# Mutations in a minibinder directed at a GrpB family protein

The starting design was a 75-residue helical minibinder, modelled against a GrpB family protein from Clostridiaceae. All structures were computed, and each gain or loss of binding was likewise a prediction rather than a measurement.

Target sequence: MIGLPRGKVKLSPYSKEWSILFEKEKDELIKSIGKFIIDIQHVGSTSIPHMDSKPIIDIVIGIKELKDGLQCMKPLEKLGYHYKGHMGKSNRLFFAKGNEDNRTHHVNIVEYGDKNWTNLILFRDYLIKHQDFKHEYEVLKKRLAREYGDDRNTYTCKKEDFILNTIELAMVEKGHKKNN

Starting binder sequence: MEEVLKEFTPEQLEKLLEKIKYVVSLDDDEKQKELSNFTVEQREVAMIYENMKIKLGLPDPYEPLLKKQKELKKQ

Here is the predicted structure of the unmutated complex.
């Protein structure tokens, strides 16, 4: 039902089970590292109703200080997560659950309330609220998956402008000040 | 947390830090692939290394981590 080989991009039809699978994994994460968790959210395309998506459950976990993520390493390994590095230049610890042939969950550990936390939530919430942007993003993703299905880096890169623009619109809508 | 550094001899840590320096310079897909081949302890060192580079602004955590290992082994 969920999972994708590393480096592949294939979209699956929306499934109501994705939110159920998130809640199941959230319970396990709370049992394991709950003392560090300020908040935990379902993010990415699998968190958006009626959006076709890579069948991987994306999770963001907000903690107080990123160094506490070091203490999360061994508990997450017991749940099948492996540290995959800082993503880009962000203050984000990335973990993937599953093996090379079937990655099922992504966990991003960030400091609660920082840009990495806020941007993921803003993007998700904006697309849930604005059907025209949701549709535009789905069309974009389907085209890129067709063109770059074996090139995850290019697929991710070519979505970036849409994502950044959507986040800026979401900030304006909520009355957040842009970072100068 | 840096206690994991005690798991390695100084020579082992030097070799590991050289590999980490290379691995963290890779693009995201290649970095993820290389880190999957690490042990849990090696991934902990890689996470400390990256955190020092990015969060603390240290351009090369190599010598600070070797110094920290020496301090931990004096205990």
């Amino acid at each position: 039902m969920i999972g994708l080989p590393r480096g592949k991009v294939k979209l699956s039809p929306y499934s109501k089970e994705w939110s159920i699978l998130f809640e199941k994994e959230k319970d396990e994460l709370i049992k394991s590292i709950g003392k560090f968790i300020i908040d935990i959210q379902h993010v990415g395309s699998t968190s958006i109703p009626h959006m076709d998506s890579k069948p991987i459950i994306d999770i963001v976990i907000g903690i107080k200080e990123l160094k506490d993520g070091l203490q999360c390493m061994k508990p997450l390994e017991k749940l099948g997560y492996h540290y995959k590095g800082h993503m880009g230049k962000s203050n984000r610890l990335f973990f993937a659950k599953g093996n090379e042939d079937n990655r099922t969950h992504h966990v991003n550990i960030v400091e609660y309330g920082d840009k990495n936390w806020t941007n993921l939530i803003l993007f998700r919430d904006y697309l849930i609220k604005h059907q025209d942007f949701k549709h535009e993003y789905e069309v974009l993703k389907k085209r890129l998956a067709r063109e770059y299905g074996d090139d995850r880096n290019t697929y991710t890169c070519k979505k970036e402008d849409f994502i950044l623009n959507t986040i800026e619109l979401a900030m304006v809508e909520k009355g957040h000040k842009k970072n100068n | 947390m840096e206690e994991v550094l005690k798991e390695f001899t100084p020579e082992q840590l030097e070799k590991l830090l050289e590999k980490i320096k290379y691995v963290v310079s890779l693009d995201d897909d290649e970095k993820q692939k290389e880190l999957s081949n690490f042990t849990v302890e090696q991934r902990e060192v890689a996470m400390i290394y990256e955190n020092m580079k990015i969060k603390l602004g240290l351009p090369d955590p190599y010598e600070p981590l070797l110094k920290k290992q020496k301090e931990l082994k004096k205990q």

The binder sat on the target mainly through its third and fourth helices. Helix 3 lay along the target strand bearing Tyr83 and Lys84, extending to the loop at His86 and Met87 and to Arg6 and Arg152. Helix 4 covered the target's Leu70, Met73, Lys74 and Glu77, with binder Met47 resting against Leu70, Met73, Tyr83 and Leu93, and continued toward His86 and Glu111. Each mutant was built from, and compared with, the best design up to that point, termed the current lead.

## Glu50His and Lys55His

Glu50His with Lys55His appeared to lower predicted affinity for the target. In helix 4 of the binder, Glu50 had hydrogen-bonded to target Tyr83 and the His86 backbone, while Lys55 formed a salt bridge with target Glu111. Histidine is mostly uncharged and would probably replace neither side chain well. The mutant had no reliable docked position, and the effects of the mutations could not be separated.

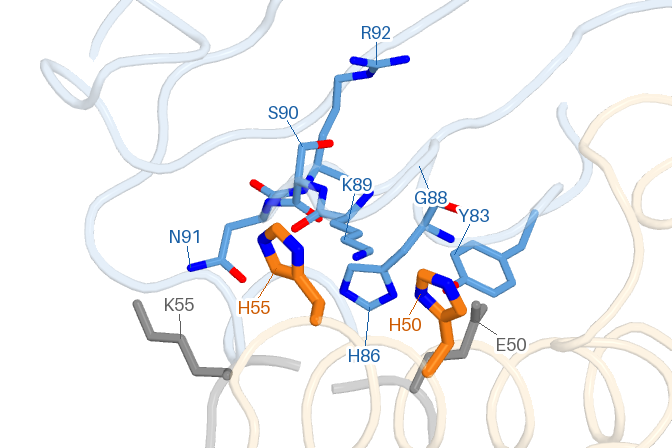
Glu50His and Lys55His overlaid on the lead's pose near target Tyr83, His86 and Asn91, with old side chains gray, new ones orange and target residues blue. Each close-up shows one of several predicted models, with close polar atoms joined by dashes; some don't hold up in repeat predictions, and the text doesn't count them.

## Glu50Ile

Following Glu50Ile, predicted binding was reduced. Isoleucine has no side-chain atom able to take over the glutamate's hydrogen bonds to target Tyr83 and His86. The complex could not be modelled with confidence, but the result suggested that this site needed more than nonpolar packing.

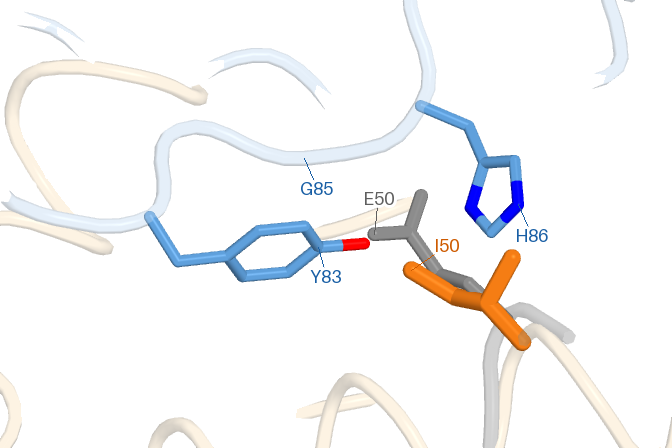
Glu50Ile superimposed on the lead's pose beside target Tyr83, Gly85 and His86.

## Asp29Glu and Lys55Leu

Swapping in Asp29Glu and Lys55Leu was predicted to make a weaker binder. Asp29, in helix 3, had paired with target Arg152, and glutamate kept its charge on a longer side chain. Leucine removed the charge that had faced target Glu111. Either could have been responsible, and no dependable pose emerged to distinguish them.

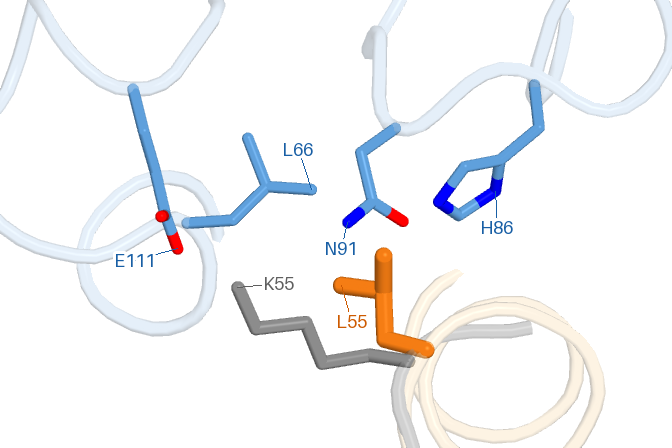
Lys55Leu overlaid on the lead's pose, with target Leu66, His86, Asn91 and Glu111.

## Lys31Glu

When evaluated, Lys31Glu hurt predicted binding. Lys31, in helix 3, had hydrogen-bonded to the backbone of target His86, presumably donating to the carbonyl oxygen. A carboxylate cannot act as that donor, a plausible explanation although the mutant's placement was uncertain.

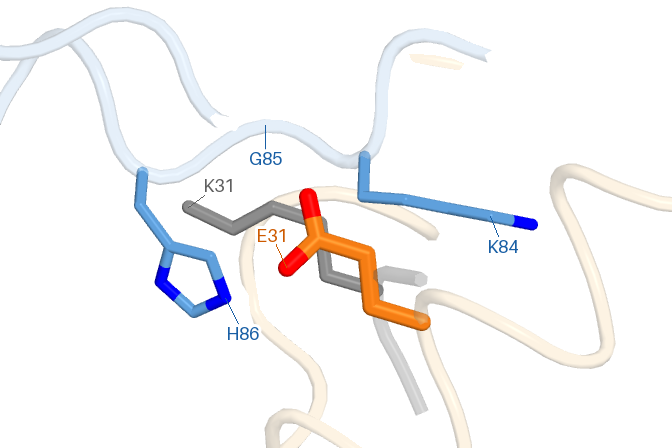
Lys31Glu beside target Lys84, Gly85 and His86.

## Glu44Pro

Glu44Pro seemed, in the model, to impair binding. Glu44 had rested against target Met73 from within helix 4. Proline lacks the amide hydrogen that a helix relies on and may have distorted this segment, though no trustworthy complex was available to show it.

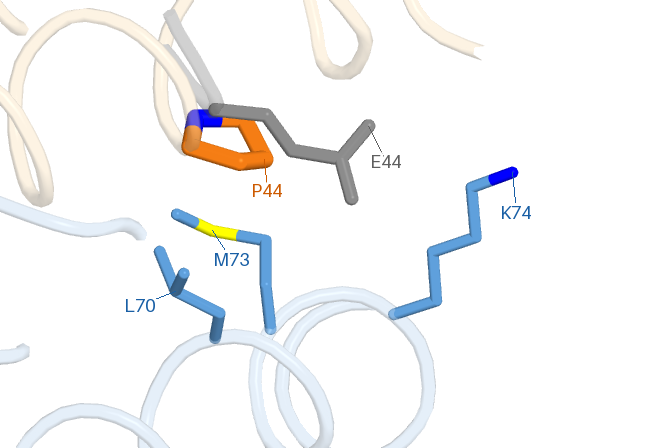
Glu44Pro placed on the lead's pose near target Leu70, Met73 and Lys74.

## Lys31Leu

It appeared that Lys31Leu left computed affinity lower, with the binding mode unresolved. Leucine, like glutamate before it, could not donate a side-chain hydrogen bond to the backbone of target His86. Because a neutral replacement also fared worse, the loss of lysine's amino group was a likelier common cause than charge reversal.

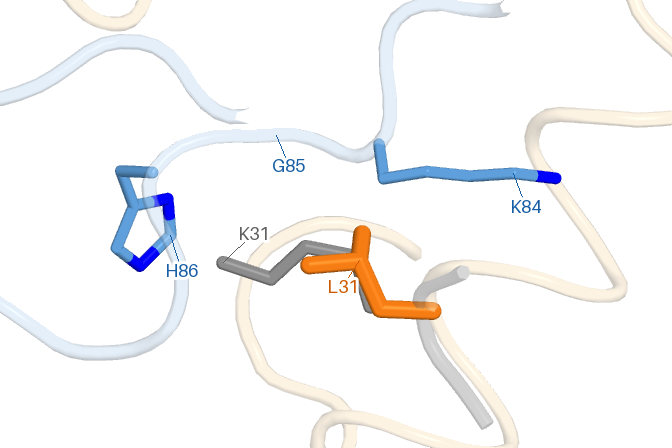
Lys31Leu next to target Lys84, Gly85 and His86.

## Lys55Gly

After Lys55Gly, modelled binding declined. The mutation removed the side chain that had reached target Glu111 and put a residue of low helical propensity into helix 4. No convincing pose was found, but loss of the salt bridge was a feature shared with the histidine and leucine mutants.

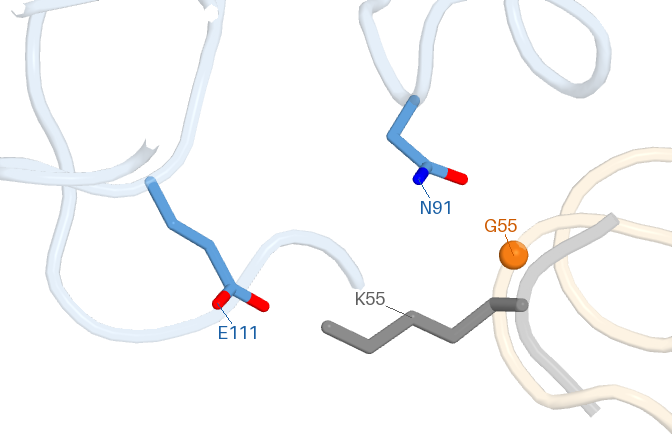
Lys55Gly with target Asn91 and Glu111.

## Glu50Val

Introducing Glu50Val was expected to weaken binding. Valine is short, branched and nonpolar, so it offered no hydrogen-bonding partner to target Tyr83 or His86. The docking was again uncertain, and the outcome echoed that of isoleucine.

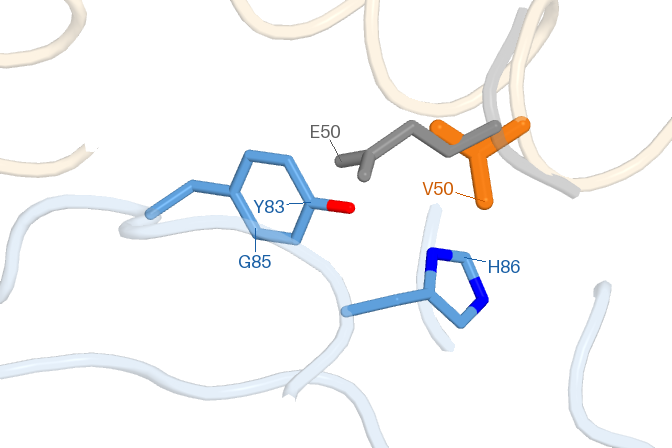
Glu50Val laid onto the lead's pose by target Tyr83, Gly85 and His86.

## Lys33Asn and Glu50Tyr

Evaluation of Lys33Asn with Glu50Tyr predicted poorer binding. Lys33, in helix 3, had lain against target Arg6, so asparagine removed a like-charge pairing but also shortened a packing side chain. Tyrosine put a bulky ring where the carboxylate had met target His86. Earlier results made position 50 the likelier cause, but the complex was poorly defined and Lys33Asn was not tested alone.

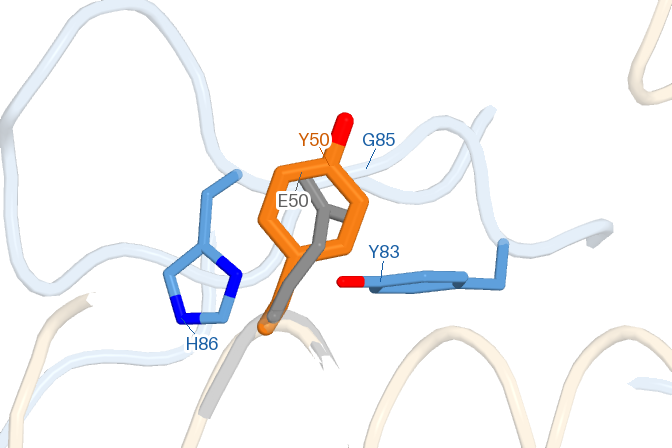
Glu50Tyr superimposed on the lead's pose near target Tyr83, Gly85 and His86.

## Gln32Arg and Ser36Asp

Gln32Arg with Ser36Asp seemed to help predicted binding greatly. In helix 3, the hydrogen bond from Ser36 to target Lys84 became a salt bridge from Asp36, albeit near the like-charged target Glu100. Arg32 gave up the glutamine's hydrogen bond to target Arg103, still packed against Lys84 and added Phe94, while approaching the positive Arg152.

Helix 4 also gained contacts: binder Glu41 paired with target Lys74, Glu44 met Leu70, and Met47 reached Gly69. Charge pairing at Lys84 may have helped seat the whole binder, but neither mutation could be credited individually. Both were carried into the new lead.

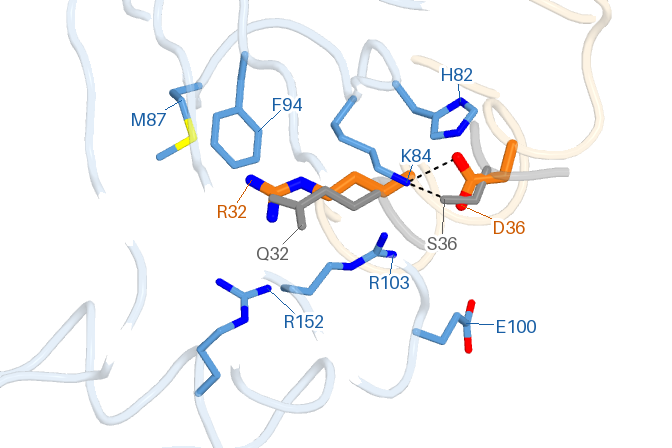
Gln32Arg and Ser36Asp among target Lys84, Phe94, Glu100, Arg103 and Arg152.

## Asp29Glu

Asp29Glu appeared to leave predicted affinity far lower. In the current lead, Asp29 formed a salt bridge with target Arg152 and a hydrogen bond with Asn153. The mutant could not be placed reliably. Since its charge was unchanged, the extra methylene probably put the carboxylate out of register with these partners.

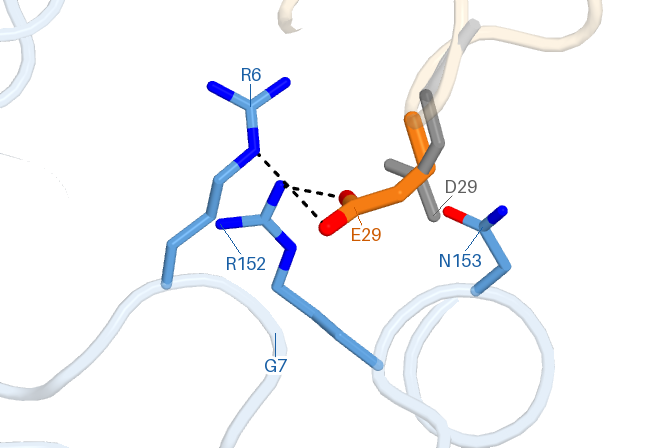
Asp29Glu near target Arg6, Gly7, Arg152 and Asn153.

## Arg43Lys and Glu44Gln

Following Arg43Lys and Glu44Gln, both in helix 4, predicted binding was enhanced. Lys43 kept the arginine's salt bridge with target Glu77 and its contact with Met73, and additionally packed against Tyr83. Gln44 lay on target Leu70 and Met73 as the glutamate had, and a neutral amide may have suited that nonpolar surface better.

Binder Val40 gained contact with Met73, whereas Glu50 lost its hydrogen bond to Tyr83, suggesting that this bond was dispensable. The pair, whose separate contributions were unknown, was retained in the lead.

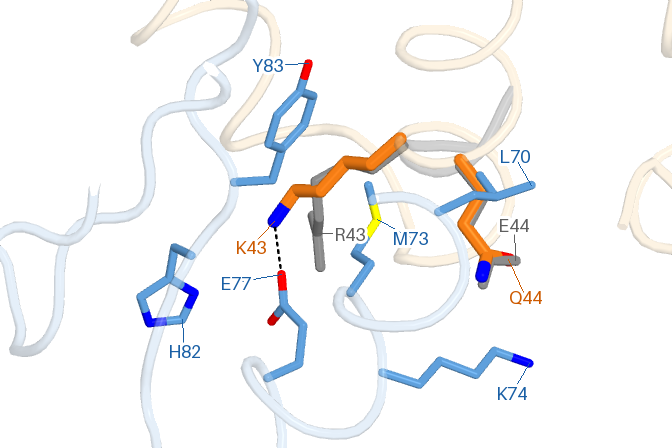
Arg43Lys and Glu44Gln against target Leu70, Met73, Glu77 and Tyr83.

## Arg32Gly

Swapping in Arg32Gly gave a binder predicted to be stronger. Arg32 had packed against target Lys84, Met87 and Phe94, but close to the positive charge of Arg152. Gly32 only grazed Lys84, while binder Lys33 and Leu35 gained contacts with target Arg6 and Tyr83, respectively. Relief of repulsion or crowding may have outweighed the lost packing, which also hinted that arginine had not driven the earlier gain. This mutant became the current lead.

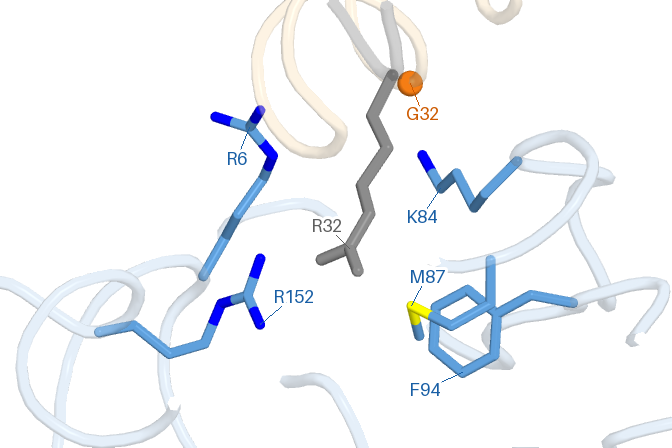
Arg32Gly with target Arg6, Lys84, Met87, Phe94 and Arg152.

## Asp29Phe and Lys43Arg

Asp29Phe was evaluated with Lys43Arg, and together they hurt predicted binding severely. Phe29 kept a backbone hydrogen bond to target Arg6 and packed against Arg6 and Gly7, but forfeited the aspartate's links to Arg152 and Asn153. Arg43 still paired with target Glu77 but no longer touched Tyr83.

Elsewhere, binder Lys31 and Glu50 lost their hydrogen bonds to the His86 backbone, and Ile54 lost contact with target Lys89. Arg43 had been tolerated in earlier leads, so Phe29 was the more probable cause, although it was not isolated.

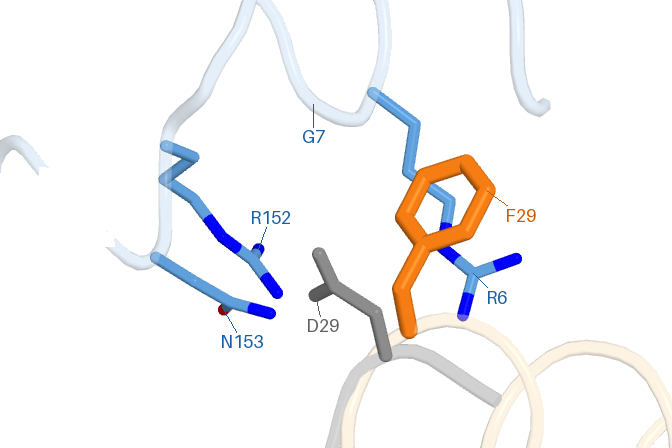
Asp29Phe beside target Arg6, Gly7, Arg152 and Asn153.

## Glu50Ile in the Gly32 background

In this background, Glu50Ile seemed to weaken modelled binding sharply. Ile50 still packed against target His86 but lacked the hydrogen bond to its backbone. Binder Ile54 shifted from target Lys89 and Ser90 to Asn91, and Lys55 lost its packing against Asn91. The carboxylate therefore probably helped hold this loop against helix 4, consistent with every replacement tried at position 50.

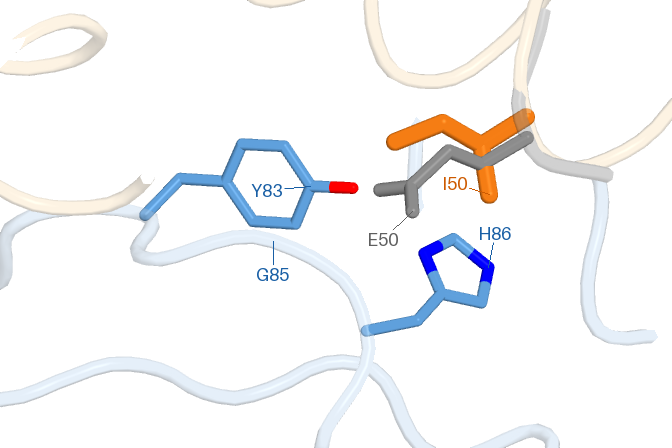
Glu50Ile next to target Tyr83, Gly85 and His86.

## The final design and the target's preferences

The best design was the Arg32Gly mutant, which differed from the start by Gln32Gly, Ser36Asp, Arg43Lys and Glu44Gln. It was predicted to bind far better than the starting design, through a confidently modelled interface.

Final binder sequence: MEEVLKEFTPEQLEKLLEKIKYVVSLDDDEKGKELDNFTVEQKQVAMIYENMKIKLGLPDPYEPLLKKQKELKKQ

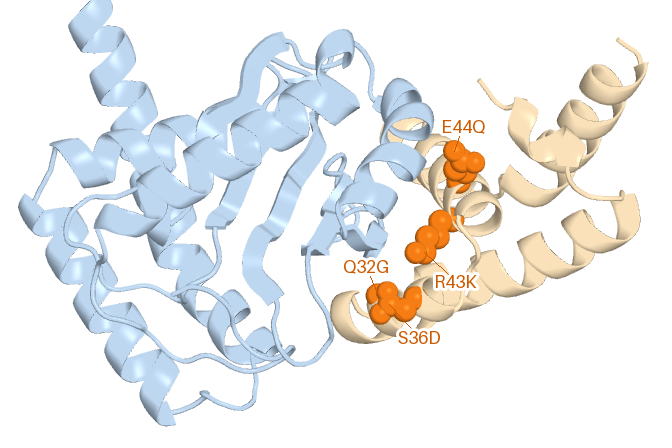
The final complex, with the target pale blue, the binder pale orange and the side chains that differ from the start as orange spheres.

The predictions favored a nonpolar center bordered by well-placed polar groups. Binder Leu35, Val40, Met47 and Ile48 covered the target surface around Leu70, Met73 and Tyr83, although these positions were never varied. The best-supported polar requirements were a short carboxylate at position 29 for target Arg152 and Asn153, lysine at 31 and glutamate at 50 for the His86 backbone, and lysine at 55 for Glu111.

Aspartate at 36 facing target Lys84, lysine at 43 facing Glu77 and glutamine at 44 over Leu70 and Met73 were also favored, but only as members of paired mutations. At position 32, glycine was preferred to a large positive side chain near Arg152. The predictions argued against lengthening Asp29, placing proline at 44 within helix 4, or trading the charged groups at 29, 31, 50 and 55 for nonpolar side chains.